# Tuning an antibody against C-type lectin-1

The target is C-type lectin-1 from the parasitic worm Heligmosomoides polygyrus. The site combines loops with charged helical residues and aromatic side chains on strands.

Target sequence: MMHGTLTAVVVIVSLLSDLGSGNECWYVFRGHAYKVFENKKVTFDEAEKACKEKYGHLASIHSKEENDFIYGLAKKSLPKVSHDDLCWIGLWKSSKGWTWTDGSSVNYTNWAPGEPNNVQNAEYCTQLYNVDTFKSPMNWNDYDCTRKMSGYVCKI

Starting antibody Fv: VH: QVQLQESGPGLVKPSETLSLTCTVSGFISNYYYVSWIRQPPGKGLEWIGYINTDGDTKFHSPLKSRVTISVDTSKNQFSLKLSSVTAADTAVYYCAKVFFLPKTPESLIGVADYWGQGTLVTVSS VL: DIQMTQSPSSLSASVGDRVTITCRASENIDNALAWYQQKQGKAPKLLLYADGNRFDGVPSRFSGSGSGTDYTLTISSLQPEDFATYFCQHIGFYNRTFGQGTKLEIK

Here is the predicted structure of the unmutated complex.
């Protein structure tokens, strides 16, 4: 008699960005598909448009488990890091407050300590700390939507 | 109290290069945008282009082949160069700080919230 | 590039009048528009942006409306200090064109 709890999540941590960017795979977690795009120079709005062309959105995050999964996909190590080397996620500040681009409710947050701080009243978008040696890994930071970000995460 | 001040020669000969500097002072972050705008005497406003403190630019398409915009962040100074000038380039030249924000997830907008006084540049032989 | 066309090019009005100025975009700009006031010899000042937001210190007699390609600035009761030239601008990240301006003069 098999009492299988399917607790194993196959997390493919993609180090394949270094192998010529031919990764066409989407990674499945709890009924959604996710893909990390790297080596871009895109504003938040350009990243959201790119995800919508794939029939998704910039990733929303609704639990610690989902955050850990997305971090595992997007995680990288860099010898020299700035905030522009991180990745966009789908949280942005509308007139009604912080909102996911996919319209889902904001029921979980993982802001880094002291965030969001809205520097110069100009930080209306959100990045994931996806570099393991930089600032507050796995946490979120508010950031200027016009910055050209290295990566972004799409979710379908 | 953000302040912008344009400076440069008020007279430029035809076919030469117009060169202006905008100095920004006051409490500003290390990341912001400055636009250049001009106004021929008695006429309307023409956006020339903008630059941010990282050196990223956008230009008004009809002018882009003649325009260079640059930044020296150590001095908070923004430069405009317009090559091959003619009498049609006679104008009051303004710099202005631009504040950008998302209107929607797919749309950024920005307004010129602080303007310099403007400086008249005359192109005359 | 997106073209912005204002009308009228000039108008005369009296103190206390209600004044409207229009701005038409060459394509849908989804309220990505600002209005500026410029008094003679001075730099422009921001009045309104986007969905009718007033910039700090702008009197409530100034209001904006419109959608798609057609936009209107309204001054509900004209004051002596309102005689100026008014400009609309498309305020997109990628395109930032001004209208030609509307000169508002004392009748």
């Amino acid at each position: 008699m098999m009492h299988g709890t399917l607790t194993a999540v196959v997390v493919i941590v993609s180090l394949l960005s270094d192998l010529g960017s031919g990764n066409e795979c989407w990674y499945v977690f709890r009924g959604h598909a996710y893909k990390v795009f790297e080596n871009k120079k895109v504003t938040f709005d350009e990243a959201e448009k790119a995800c919508k062309e794939k029939y998704g959105h910039l990733a929303s995050i609704h639990s610690k488990e989902e955050n850990d999964f997305i971090y595992g996909l997007a995680k990288k190590s860099l010898p020299k890091v700035s905030h522009d080397d991180l990745c966009w996620i789908g949280l942005w500040k509308s007139s009604k407050g912080w909102t996911w681009t996919d319209g889902s409710s904001v029921n979980y947050t993982n802001w880094a300590p002291g965030e969001p701080n809205n520097v110069q009243n100009a930080e209306y978008c959100t990045q994931l700390y996806n570099v393991d040696t930089f600032k507050s890994p796995m946490n979120w930071n508010d950031y200027d939507c016009t910055r050209k970000m290295s990566g972004y995460v799409c979710k379908i | 109290q953000v302040q912008l001040q344009e400076s440069g020669p008020g007279l430029v000969k035809p076919s030469e290069t117009l060169s202006l500097t905008c100095t920004v002072s006051g409490f500003i972050s290390n990341y912001y945008y400055v636009s250049w705008i001009r106004q021929p005497p008695g006429k309307g406003l023409e956006w020339i282009g903008y630059i941010n403190t990282d050196g990223d630019t956008k230009f008004h398409s009809p002018l882009k082949s003649r325009v260079t915009i640059s930044v020296d962040t150590s001095k908070n100074q923004f430069s405009l160069k317009l090559s091959s000038v003619t009498a049609a380039d006679t104008a009051v030249y303004y710099c202005a700080k631009v504040f950008f924000l998302p209107k929607t997830p797919e749309s950024l907008i920005g307004v010129a919230d602080y303007w310099g006084q403007g400086t008249l540049v005359t192109v005359s032989s | 590039d997106i073209q912005m066309t204002q009308s009228p090019s000039s108008l005369s009005a009296s103190v206390g009048d209600r004044v409207t100025i229009t701005c038409r975009a060459s394509e849908n700009i989804d309220n990505a528009l600002a209005w500026y006031q410029q008094k003679q010899g001075k730099a422009p000042k921001l009045l309104l942006y986007a969905d009718g937001n007033r910039f700090d210190g702008v009197p409530s007699r100034f209001s904006g409306s419109g959608s798609g390609t057609d936009y209107t600035l309204t001054i509900s009761s004209l004051q002596p200090e309102d005689f100026a030239t008014y400009f609309c601008q498309h305020i997109g990240f990628y395109n930032r064109t001004f209208g030609q301006g509307t000169k508002l003069e004392i009748k």

Residues are numbered sequentially along each chain. All structures and outcomes here are predictions, with no measured affinities behind them. Each round mutates the parent sequence, meaning the best design so far.

## Heavy-chain P102T

What happens when threonine replaces Pro102 in CDR-H3? The calculation strongly disfavors it. Proline rests against the target's Trp92, Tyr124 and Cys145, a nonpolar patch that plausibly suits its ring. The variant cannot be placed reliably, so its contacts are unknown.

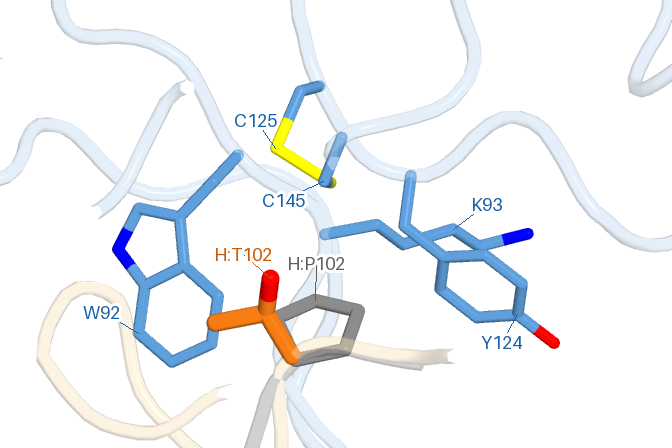
Heavy-chain P102T is overlaid on the parent's pose near target Trp92, Tyr124 and Cys145, with the old side chain gray, the new orange and target residues blue. Each close-up shows one of several predicted models, with close polar atoms joined by dashes; a bond that most other predictions lack is treated as absent in the text.

## Light-chain F93Y

How does CDR-L3 respond to a hydroxyl on Phe93? The mutation is predicted to be harmful. Both rings lie against target Thr146, so the contacts leave the difference unexplained.

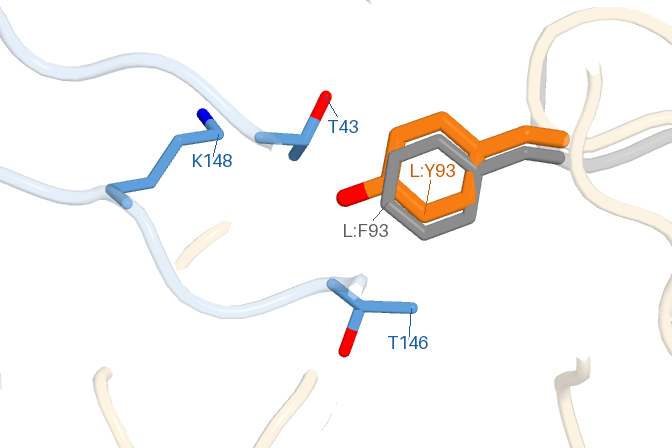
Light-chain F93Y with target Thr43, Thr146 and Lys148.

## Heavy-chain F99H

What if Phe99 in CDR-H3 becomes histidine? This is predicted to be helpful, and His99 joins the parent sequence. It keeps the contact with target Ala122 and adds a hydrogen bond to the backbone of target Asn121. Phenylalanine's ring cannot make that bond, which probably explains the gain.

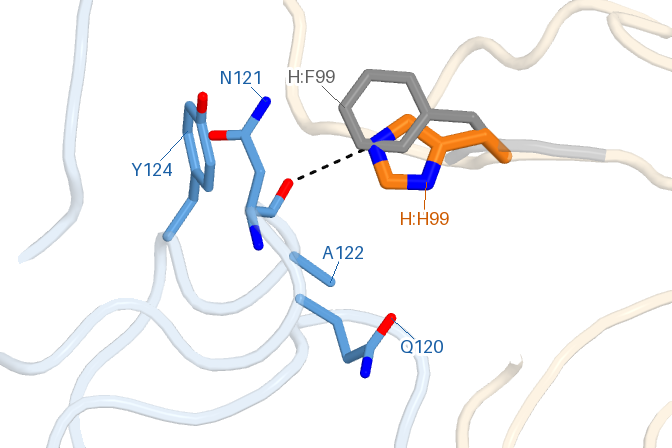
Heavy-chain F99H beside target Asn121 and Ala122.

## Heavy-chain D56L

How does leucine fare in place of Asp56 in CDR-H2? It is disfavored by the calculation. Aspartate only grazes target Lys148, whereas leucine packs against it. The closer contact may not repay the loss of a negative charge near lysine.

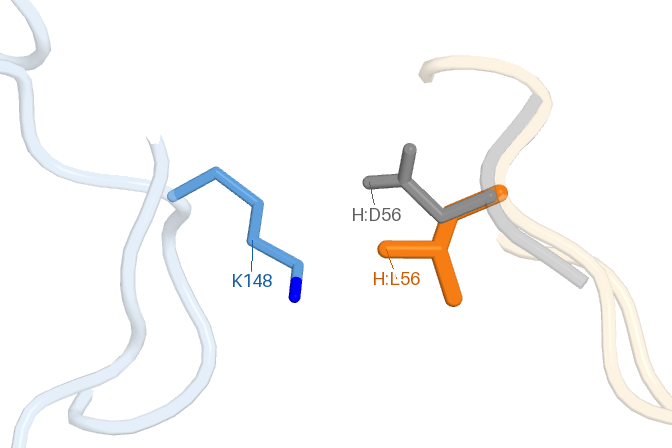
Heavy-chain D56L near target Lys148.

## Heavy-chain E106M

What follows from exchanging Glu106 in CDR-H3 for methionine? The mutation is predicted to be harmless but no improvement, so glutamate stays. Methionine gives up the salt bridge to target Lys52, still lies along Lys49 and Lys52, and adds packing against target Glu48. That packing may offset the lost attraction.

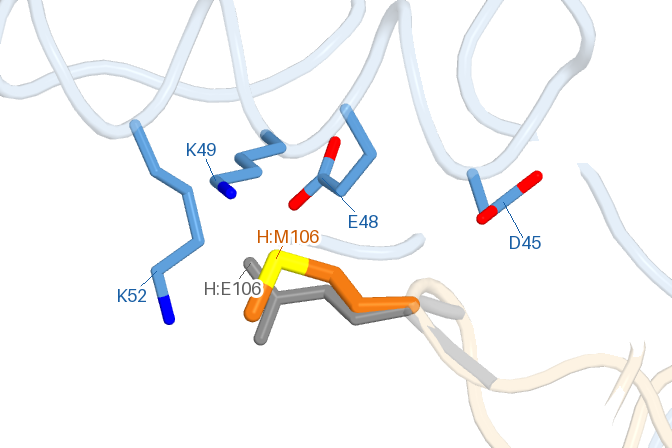
Heavy-chain E106M with target Glu48, Lys49 and Lys52.

## Heavy-chain Y33F

What does removing the hydroxyl from Tyr33 in CDR-H1 do? The calculation favors it, and Phe33 is carried forward alongside His99. The hydrogen bond to target Thr146 disappears while the ring stays in contact. Perhaps that bond does not repay the cost of taking the hydroxyl out of water.

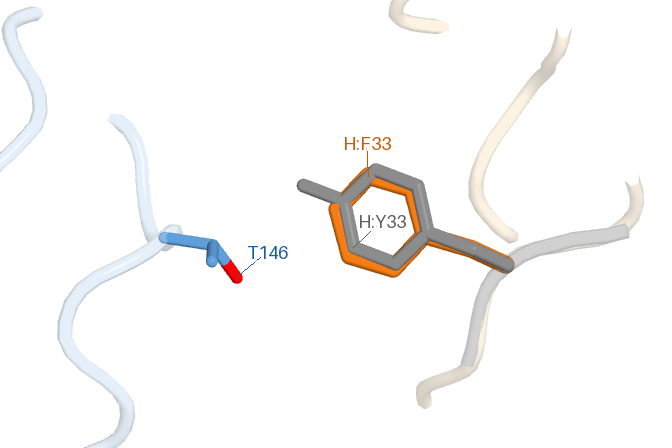
Heavy-chain Y33F beside target Thr146.

## Heavy-chain T104Y

What if tyrosine replaces Thr104 in CDR-H3? It is predicted to be very harmful. Either residue only brushes target Trp92, so the contacts offer no explanation. The large ring might disturb the loop's shape.

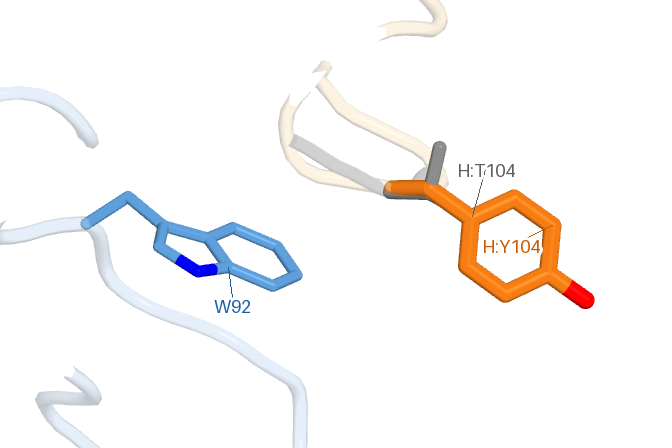
Heavy-chain T104Y near target Trp92.

## Heavy-chain T104V

How about valine, which matches Thr104 in size? The calculation disfavors it. Contact with target Trp92 stays marginal, although heavy-chain Glu106 gains packing against target Glu48. Valine has a methyl where threonine has a hydroxyl, suggesting that the hydroxyl matters here.

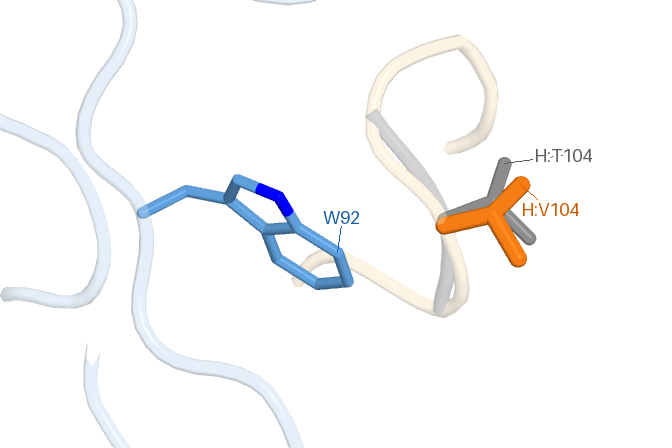
Heavy-chain T104V with target Trp92.

## Heavy-chain F33I

How does isoleucine compare with Phe33? It is predicted to be neutral, and the parent sequence keeps phenylalanine. Both pack against target Thr146, so an aromatic ring seems optional. Elsewhere, heavy-chain Asp56 gains a salt bridge to target Lys41, while heavy-chain Tyr31 loses its hydrogen bond to the Thr146 backbone. These shifts may cancel.

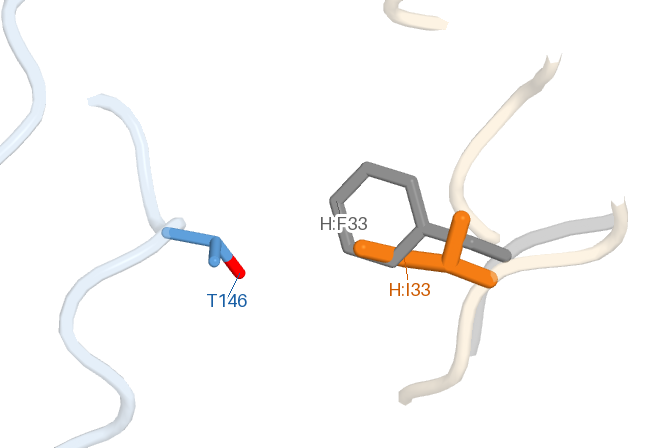
Heavy-chain F33I beside target Thr146.

## Heavy-chain P105S

What comes of putting serine in place of Pro105 in CDR-H3? The mutation is strongly disfavored by the calculation. Serine keeps proline's contacts with target Trp92 and Thr101, but light-chain Tyr94 loses its hydrogen bond to target Asp45. Proline restricts the backbone, so replacing it may unsettle more distant parts of the interface.

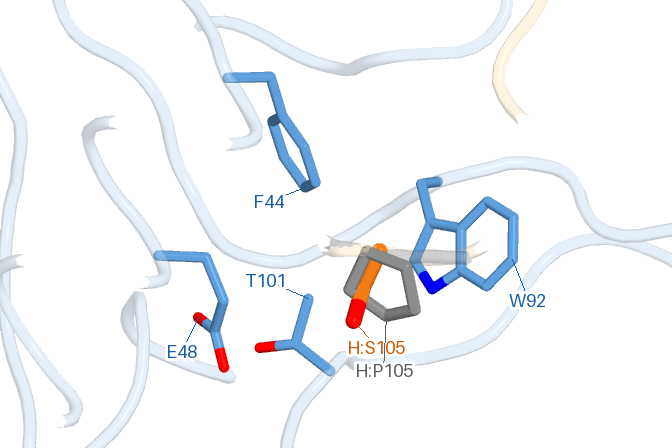
Heavy-chain P105S with target Trp92 and Thr101.

## Heavy-chain P102A

What happens when Pro102 becomes alanine? This is predicted to be harmful. Alanine still reaches target Trp92 but no longer meets Tyr124 or Cys145. A lone methyl apparently covers too little of the patch.

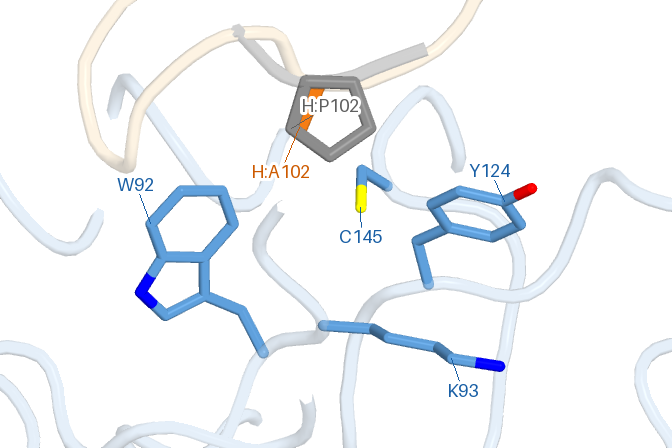
Heavy-chain P102A near target Trp92, Tyr124 and Cys145.

## Heavy-chain F33L

Where does leucine stand against Phe33? The calculation disfavors it. Leucine scarcely reaches target Thr146, against which phenylalanine and isoleucine both settle. Since leucine and isoleucine are isomers, shape seems to matter as well as nonpolar character.

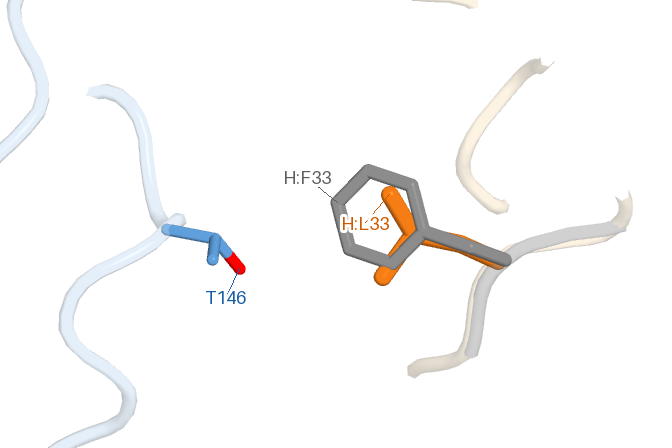
Heavy-chain F33L with target Thr146.

## Heavy-chain F100H

What does histidine do in place of Phe100 in CDR-H3? It is predicted to be very harmful. Both rings contact target Thr146, but light-chain Phe93 loses its packing against target Thr43, and light-chain Tyr94 its hydrogen bond to target Asp45. Heavy-chain Leu108 gains contact with target Cys145, and heavy-chain Lys58 is no longer near the like charge of target Lys148, apparently without compensating. Phenylalanine may help hold the light chain in position.

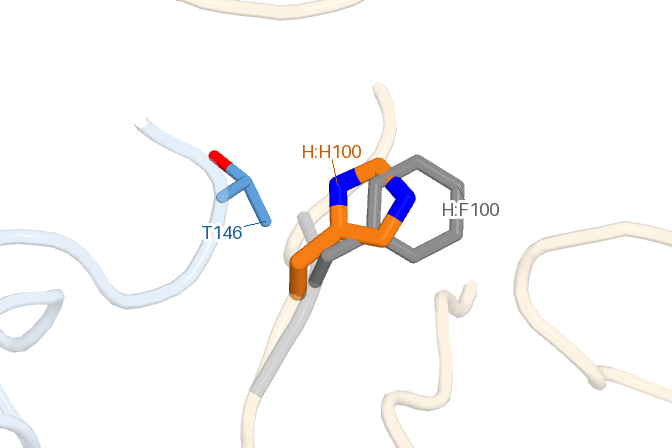
Heavy-chain F100H beside target Thr146.

## Heavy-chain Y31Q

How does glutamine serve in place of Tyr31 in CDR-H1? It is disfavored by the calculation. Tyrosine lies against target Asp144 and Arg147 and hydrogen-bonds to both the backbone and side chain of target Thr146. Glutamine trades all this for a hydrogen bond to Arg147. That seems a poor exchange, even though heavy-chain Lys58 moves clear of target Lys148.

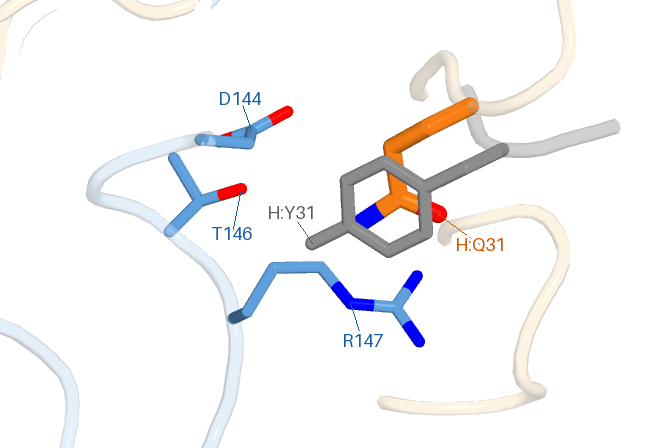
Heavy-chain Y31Q with target Asp144, Thr146 and Arg147.

## Heavy-chain T104W

What if Thr104 becomes tryptophan? The calculation strongly disfavors it. For all its bulk, tryptophan merely skims target Trp92, as threonine does. As with tyrosine, the trouble may lie within the antibody loop.

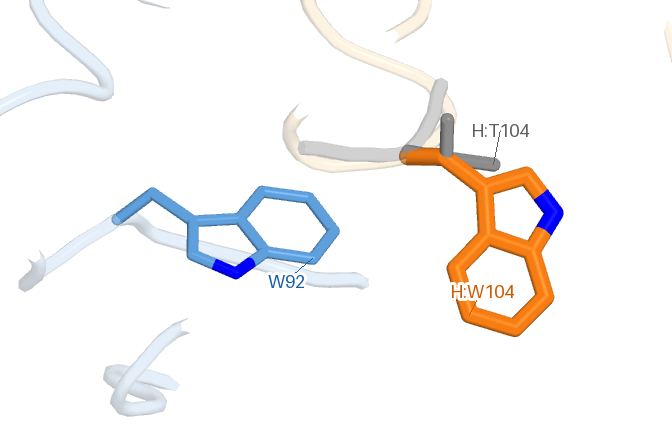
Heavy-chain T104W near target Trp92.

## Heavy-chain T104S

And if Thr104 becomes serine? The mutation is predicted to be harmless, with no gain, so threonine remains. The glancing contact with target Trp92 is unchanged. A preference for a small residue with a hydroxyl would fit every variant at this position.

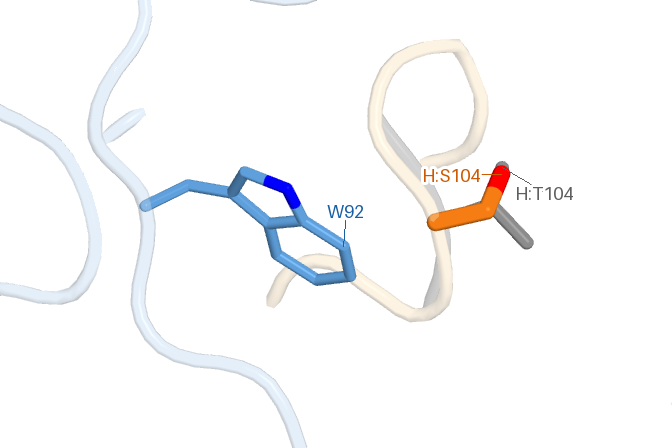
Heavy-chain T104S beside target Trp92.

## Heavy-chain P105R

What does arginine do in place of Pro105? It is predicted to be very harmful. Arginine retains the contacts with target Trp92 and Thr101, adds packing and a salt bridge with target Glu48, and hydrogen-bonds to the Thr101 backbone. It also brings positive charge near target Lys52. Repulsion may contribute, but losing proline's rigidity would account for both this result and the serine one.

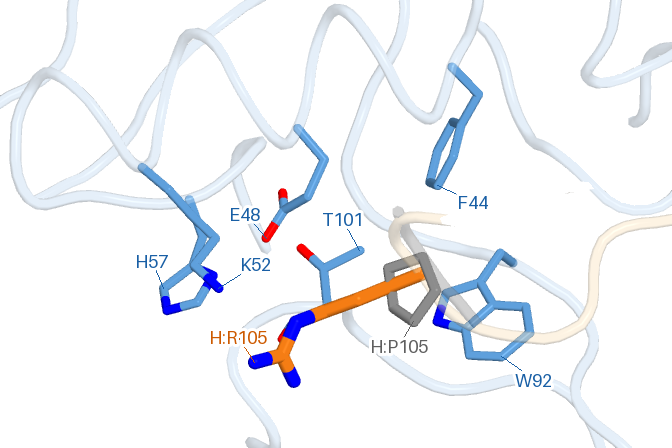
Heavy-chain P105R with target Glu48, Lys52, Trp92 and Thr101.

## The final design

The best design carries heavy-chain F99H+Y33F, and the calculation strongly favors it over the starting antibody.

Final sequence: VH: QVQLQESGPGLVKPSETLSLTCTVSGFISNYYFVSWIRQPPGKGLEWIGYINTDGDTKFHSPLKSRVTISVDTSKNQFSLKLSSVTAADTAVYYCAKVHFLPKTPESLIGVADYWGQGTLVTVSS VL: DIQMTQSPSSLSASVGDRVTITCRASENIDNALAWYQQKQGKAPKLLLYADGNRFDGVPSRFSGSGSGTDYTLTISSLQPEDFATYFCQHIGFYNRTFGQGTKLEIK

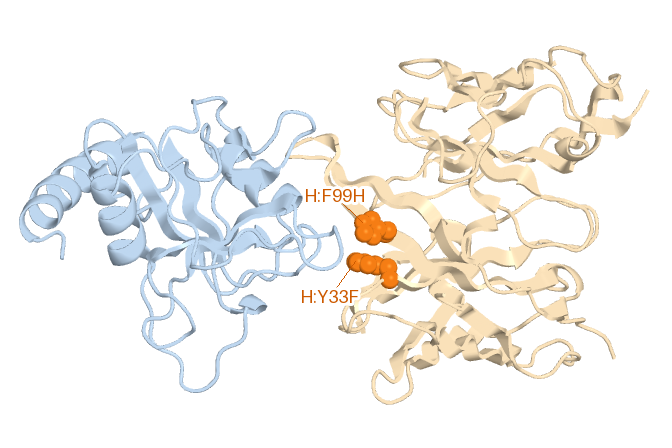
The whole final complex, with the target pale blue, the binder pale orange and the heavy-chain F99H+Y33F side chains as orange spheres.

## What this target wants from a binder

The predictions favor surrounding target Thr146 with mostly aromatic side chains. Heavy-chain Tyr31 supplies hydrogen bonds, while phenylalanine is preferred over the more polar rings tried at heavy-chain 33 and 100 and light-chain 93. Isoleucine also serves at heavy-chain 33, but leucine falls short. At heavy-chain 99, the preference is for histidine, which can bond to the backbone of target Asn121.

Around target Trp92, the calculation favors prolines at heavy-chain 102 and 105, with threonine or serine at 104. Heavy-chain 106 accepts glutamate or methionine, and heavy-chain 56 prefers aspartate to leucine. Light-chain Tyr94 and heavy-chain Asp54 and Leu108 also contact the target, but remain untested.

The predictions warn most against replacing those prolines, putting a large ring at heavy-chain 104, or placing histidine at heavy-chain 100. Added contacts alone are no assurance of better predicted binding.